# Designing an antibody against a Pseudomonas NIPSNAP protein

The target is a NIPSNAP family protein from Pseudomonas, possibly a single domain of it. Its site is largely helical, with charged and hydrophobic side chains close together.

Target sequence: MITCHVRYAIDPYQLPAFESYSRQWIGVVTRMGGQHHGYFLPAEGANNIAYCLFSFANLAEYERYRKESELDEECIRLVAEATQQRFILSYERTFLRPVLD

The binder is an antibody Fv with heavy (HC) and light (LC) chains, numbered sequentially along each chain. Residues labelled HC or LC are the binder's.

Starting design: VH: EVQLQESGAELMKPGASVKISCKATGYNILNRFMEWIKQRPGHSLEWIGEIAPRDIDTYYNEKVKGKVTFTADASSNTAYMQLSSLTSEDSAVYYCARSLRVFDYWGQGTTLTVSS VL: DIELTQSPATLSVTPGDSVSLSCRASQSIRKLLHWYQQKSHESPRLLIKYASDYVSGIPSRFSGSGSGTDFTLSINSVETEDFGVYFCQQSFKEPWTFGGGTKLDIK

Structure prediction before any mutation:
Amino acid sequence: MITCHVRYAIDPYQLPAFESYSRQWIGVVTRMGGQHHGYFLPAEGANNIAYCLFSFANLAEYERYRKESELDEECIRLVAEATQQRFILSYERTFLRPVLD
Amino acid sequence: EVQLQESGAELMKPGASVKISCKATGYNILNRFMEWIKQRPGHSLEWIGEIAPRDIDTYYNEKVKGKVTFTADASSNTAYMQLSSLTSEDSAVYYCARSLRVFDYWGQGTTLTVSS
Amino acid sequence: DIELTQSPATLSVTPGDSVSLSCRASQSIRKLLHWYQQKSHESPRLLIKYASDYVSGIPSRFSGSGSGTDFTLSINSVETEDFGVYFCQQSFKEPWTFGGGTKLDIK
């Protein structure tokens, strides 16, 4: 199993837009064969950093997810909204081996 | 309106090769996977494999490795499945289906009969 | 490969009855389970996607439920046009696989 960790730098004045984006993306990952572990938005401390974690069986399954998401109408709309509204300023992806039990 | 039109029924001899076409209308075949499915009389559906959008990568069920080849022609909006070295086990109805994980539109089926 | 086991193999009912068709997976496939209807000499038609999501153009009498390994297709008040074979299909892990089918017959 491989886990994708994403660290987001977000616009702190657009948290509701990022939260809506996050809820919808959980559903996307799930229906494309991934296991989503959630989004984690600012609560206390820094007001502009968020995280998410999701897993696939291997990198090949992650690659298939990427191909599907580029063509999926919901994903295209979500990415277009984020790009237009600029509530995600930057991000970094890290691929990790999970230890869950 | 999305439609998938397959080529007509084929009667073939053992050892021959056949190429089945699947013409799409109402969408661009480079925007979805195309799936190929086999159904022998009285049997369930068996996934043969798929051709990916854009990069046209192919993925085959291990059970048909070396038997089947998928291609696509973007200019005619048509996908193809070639079956080689035909045997009586290849006699079936063959479907194409459009997908992103879910097979939402299906061709009408192509009946292949392999007999001596 | 992920095996899907459908039961019963055949179900005989009178129009107006409500029925449930079972699909069991050999391992968890979460909600990545889809249902198709195939009438005699026709291609399959998508009925339900992702275990329970409705498909545009499909009558509301069709509904799906379940997750993990146990899934159900329900038909509330069967109509004469509903007779045929019903297949479940998983899209959790390649190769994609189908169940053996449940034939819905008129009693």

Every structure and outcome here is computed, and nothing has been measured.

## Step 1

Problem: HC D55, in CDR-H2, forms a salt bridge with target K67. What does HC D55V do?

Solution: Predicted binding hardly moves. Valine makes no lasting contact, but HC D57 also pairs with target K67 and may cover for it. The starting design stays.

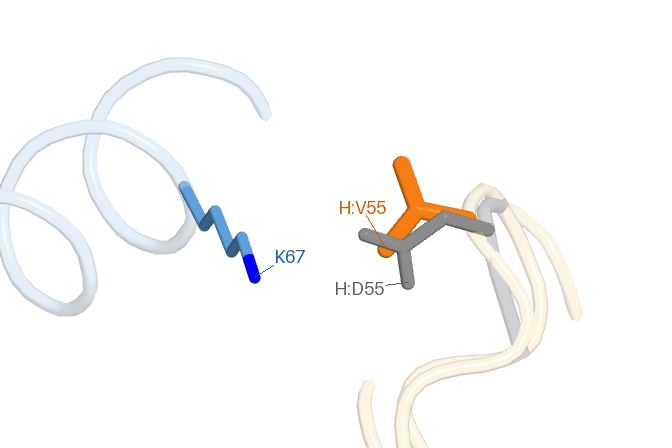
HC D55V near target K67, with the old side chain gray, the new one orange and the target blue. In every panel, a dashed line is a polar contact in that particular model; the text goes by what most predictions agree on, which may be fewer bonds.

## Step 2

Problem: HC R101, in CDR-H3, lies against target M32 and E68, hydrogen-bonding to the first's backbone and salt-bridging the second. Can HC R101H do the same job?

Solution: The result is a predicted loss. Histidine still touches both, but the salt bridge and the bond to target M32 disappear, probably because it is shorter and mostly uncharged.

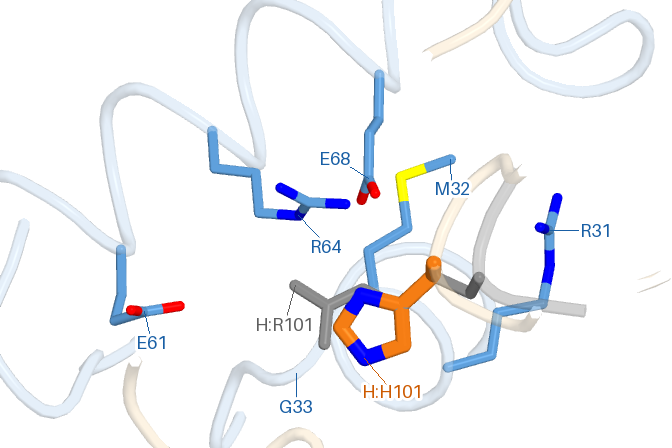
HC R101H with target M32, R64 and E68.

## Step 3

Problem: HC Y59 hydrogen-bonds to target K67, and HC L100 rests against target E68, L71 and D72. How does HC Y59N + L100V fare?

Solution: A large predicted loss follows. The complex cannot be modelled reliably, so contacts offer no explanation, and this step cannot separate the mutations.

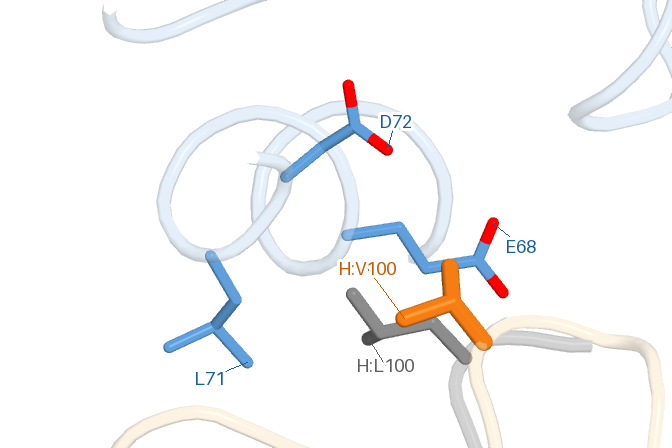
HC L100V with target E68, L71 and D72.

## Step 4

Problem: HC A52, in CDR-H2, has no consistent contact with the target. What happens with HC A52L?

Solution: It brings a large predicted gain and becomes the best design so far. Leucine reaches target K67 and L71, apparently filling space that alanine leaves empty. Both target side chains offer hydrocarbon surface, even the charged lysine.

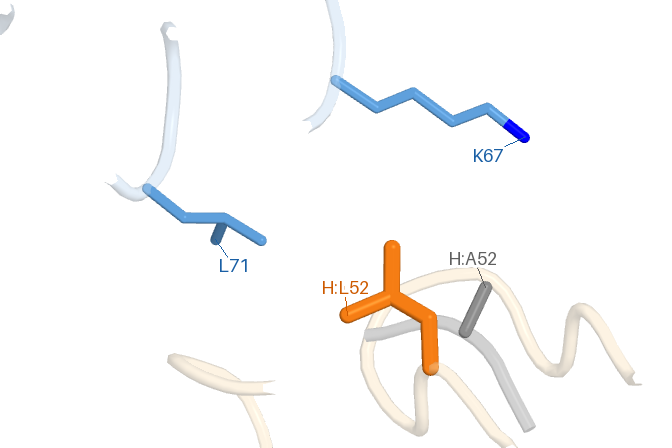
HC A52L with target K67 and L71.

## Step 5

Problem: With HC L52 in place, HC L100 still covers target E68, L71 and D72. What about HC L100V alone?

Solution: The predicted loss is large. Valine, one carbon shorter, keeps only target E68, so reach seems to matter as well as hydrophobicity. This mutation may also account for step 3.

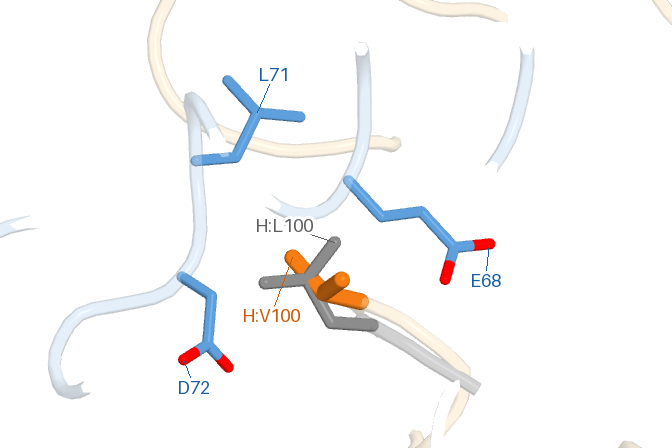
HC L100V beside target E68, L71 and D72.

## Step 6

Problem: HC N31, in CDR-H1, grazes target L71, while HC F103, in CDR-H3, makes no stable target contact. Does HC N31S + F103I matter?

Solution: Yes, the pair gives a predicted gain and is carried forward. Neither position gains a contact, but HC E35 now salt-bridges target R64, HC F33 meets target E68, and HC Y59 bonds to target K67. The effect may be indirect, and neither mutation can be credited alone.

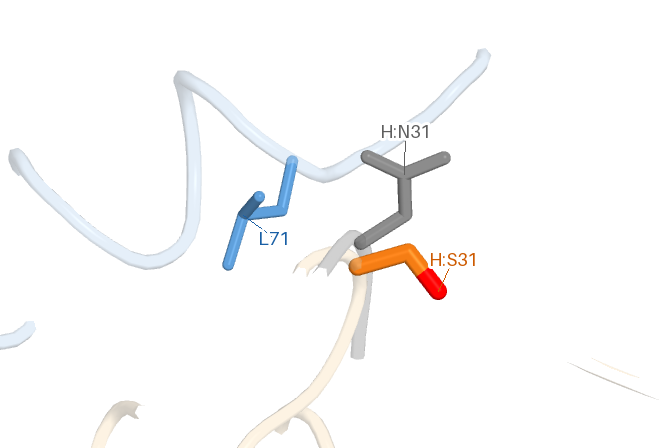
HC N31S near target L71.

## Step 7

Problem: In CDR-L3, LC K93 touches target A57 and E61. LC E94 salt-bridges target R64 but sits near the like-charged target E61, to which its backbone bonds. What comes of LC K93Q + E94R?

Solution: Another predicted gain makes this the best design so far. LC Q93 keeps lysine's contacts. LC R94 salt-bridges target E61, bonds to the backbone of target A60 and lies along target R64. These additions plausibly outweigh the new repulsion from that arginine, though the mutations are not tested separately.

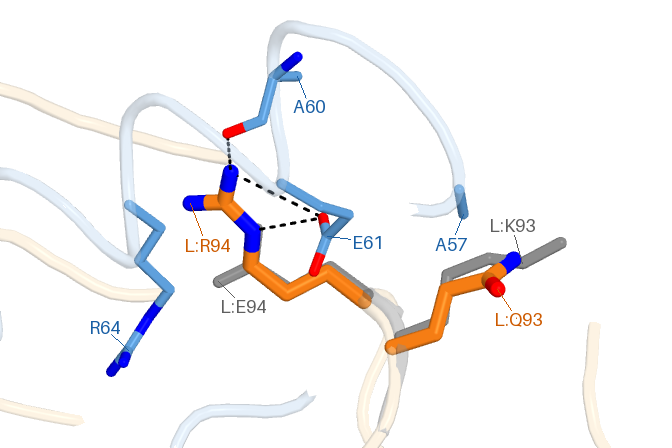
LC K93Q + E94R with target A57, A60, E61 and R64.

## Step 8

Problem: HC R32, in CDR-H1, only brushes target L71. HC L100 covers target E68, L71 and D72, and its backbone bonds to target R64. Where does HC R32L + L100D lead?

Solution: It leads to a large predicted loss. HC L32 remains marginal, while HC D100 gives up leucine's contacts and puts negative charge beside target E68 and D72. Aspartate is the likelier cause, given step 5.

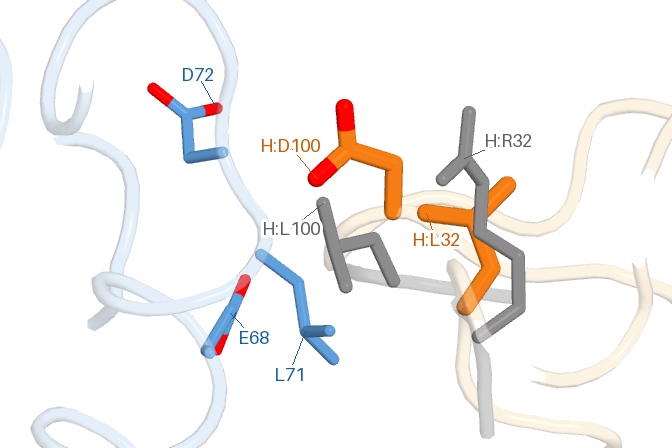
HC R32L + L100D with target E68, L71 and D72.

## Step 9

Problem: HC L30 skims target L71, and LC L32, in CDR-L1, lightly touches target T30 through G33. What is the effect of HC L30Y + LC L32K?

Solution: The design suffers a large predicted loss. HC Y30 stays peripheral, while LC K32 bonds to the backbone of target T30 and lies against target R31. Lysine beside arginine could be unfavorable, but the contacts do not really explain the result.

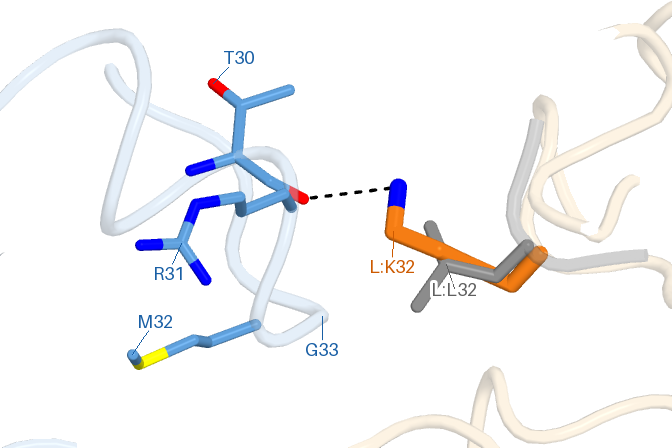
LC L32K with target T30, R31, M32 and G33.

## Step 10

Problem: HC R54, in CDR-H2, leans on target E70 and salt-bridges it. How does HC R54K compare?

Solution: The prediction is about level, so the mutation is not kept. Lysine preserves the salt bridge, although HC L52 slips off target L71.

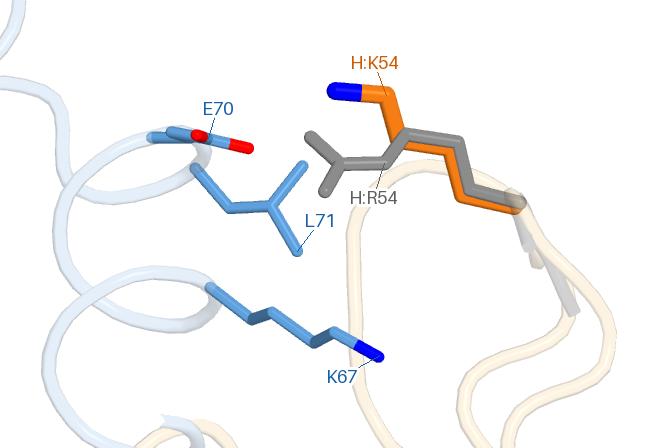
HC R54K with target K67, E70 and L71.

## Step 11

Problem: HC R54 pairs with target E70, and LC R30, in CDR-L1, just reaches target G34 and Q35. What does HC R54K + LC R30N change?

Solution: There is no clear predicted gain or loss, and neither mutation is kept. Both new residues make only faint contact. The salt bridge to target E70 is gone, suggesting that it is dispensable.

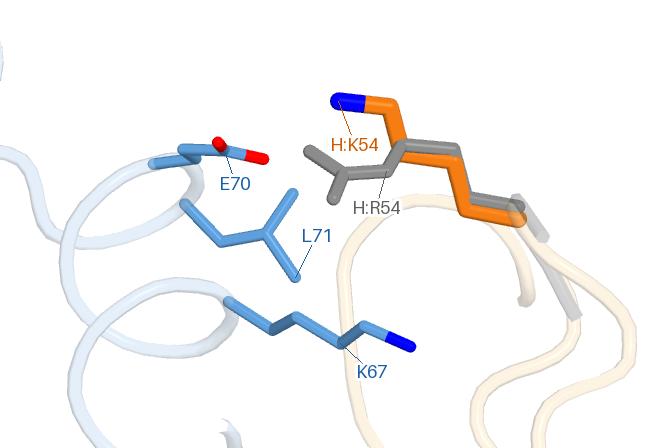
HC R54K near target K67, E70 and L71.

## Step 12

Problem: HC F33, in CDR-H1, sits against target R64 and E68. What follows when HC F33Y adds a hydroxyl?

Solution: Predicted binding holds steady, and phenylalanine stays. Tyrosine leaves target E68 but keeps target R64, so either ring appears adequate.

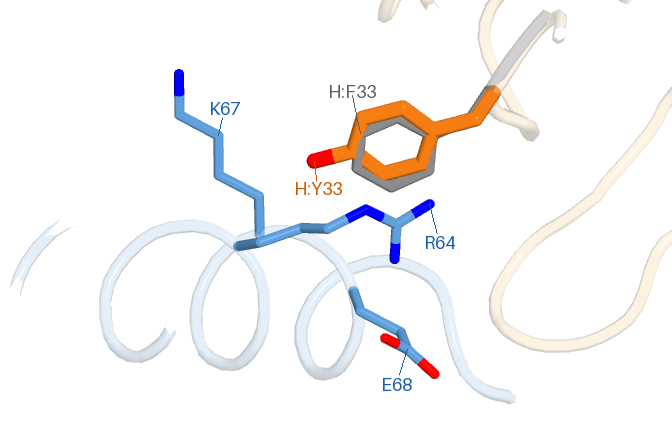
HC F33Y with target R64, K67 and E68.

## Step 13

Problem: HC D57, in CDR-H2, salt-bridges target K67. What is the outcome of HC D57S?

Solution: It is a predicted tie, and aspartate stays. Serine hydrogen-bonds to target K67 while HC D55 keeps its salt bridge. As in step 1, one acidic partner seems enough.

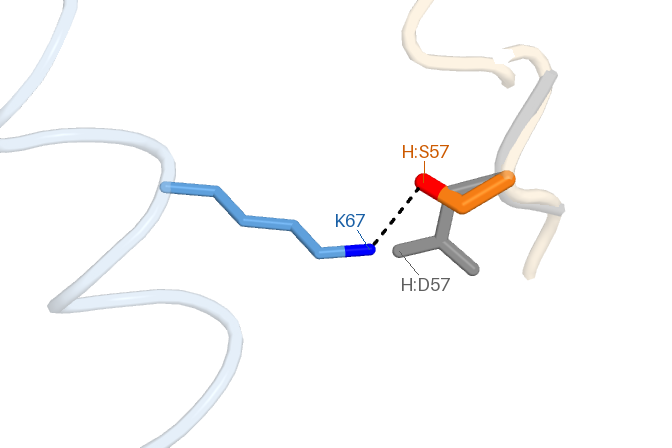
HC D57S with target K67.

## Step 14

Problem: In CDR-H2, HC E50 salt-bridges target R64, and HC D55 does likewise with target K67. How does HC E50Q + D55W turn out?

Solution: A large predicted loss results. HC Q50 only hydrogen-bonds to target R64, and HC W55 lies against target K67 and E70. The salt bridges from HC E35 and HC R54 vanish too. Since step 1 tolerates losing HC D55, neutralizing HC E50 is suspect, but tryptophan's bulk could also be responsible.

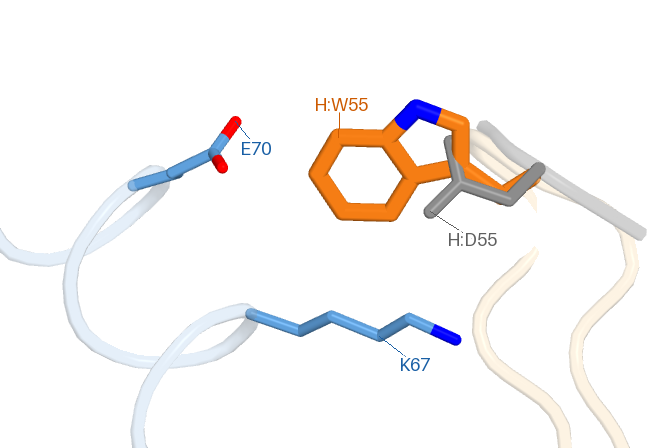
HC D55W with target K67 and E70.

## Step 15

Problem: LC Y50, in CDR-L2, rests on target R31 and bonds to its backbone. LC R94 engages target A60, E61 and R64. What does LC Y50I + R94S do?

Solution: This pair gives a predicted loss. Isoleucine scarcely reaches target R31, and serine retains only a backbone bond to target E61. Either reduction could contribute.

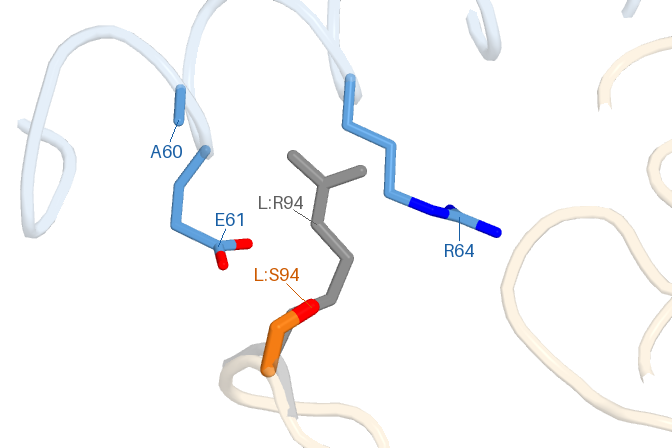
LC R94S with target A60, E61 and R64.

## The resulting design

The best design overall comes from step 7 and carries HC N31S + A52L + F103I and LC K93Q + E94R. It shows a large predicted gain over the start, with a confidently modelled interface.

Final design: VH: EVQLQESGAELMKPGASVKISCKATGYNILSRFMEWIKQRPGHSLEWIGEILPRDIDTYYNEKVKGKVTFTADASSNTAYMQLSSLTSEDSAVYYCARSLRVIDYWGQGTTLTVSS VL: DIELTQSPATLSVTPGDSVSLSCRASQSIRKLLHWYQQKSHESPRLLIKYASDYVSGIPSRFSGSGSGTDFTLSINSVETEDFGVYFCQQSFQRPWTFGGGTKLDIK

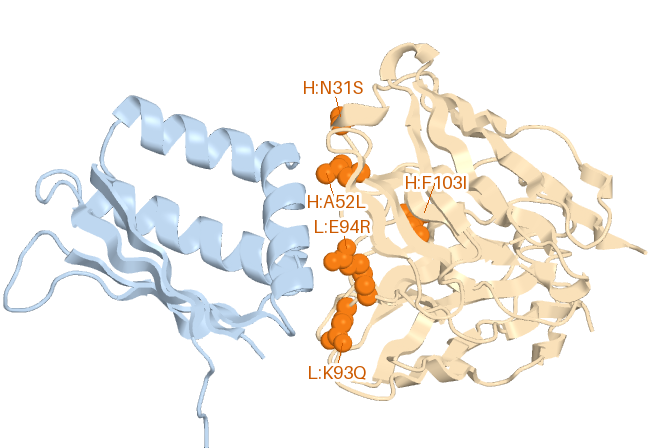
The final complex, with the target pale blue, the binder pale orange and the changed side chains as orange spheres.

## What this target wants

The predictions most clearly favor leucine at HC 52 and HC 100, covering target K67, E68, L71 and D72, and arginine at HC 101, reaching target M32 and E68. Around target R64, they favor acids at HC 35 and HC 50 and an aromatic ring at HC 33. Evidence from paired mutations supports arginine at LC 94, facing target E61, and tyrosine at LC 50, against target R31.

HC 54 tolerates lysine, and either HC 55 or HC 57 can lose its charge. The predictions argue against valine at HC 100 and histidine at HC 101. With less certainty, they also disfavor aspartate at HC 100, neutralizing HC 50, and the combination HC L30Y + LC L32K.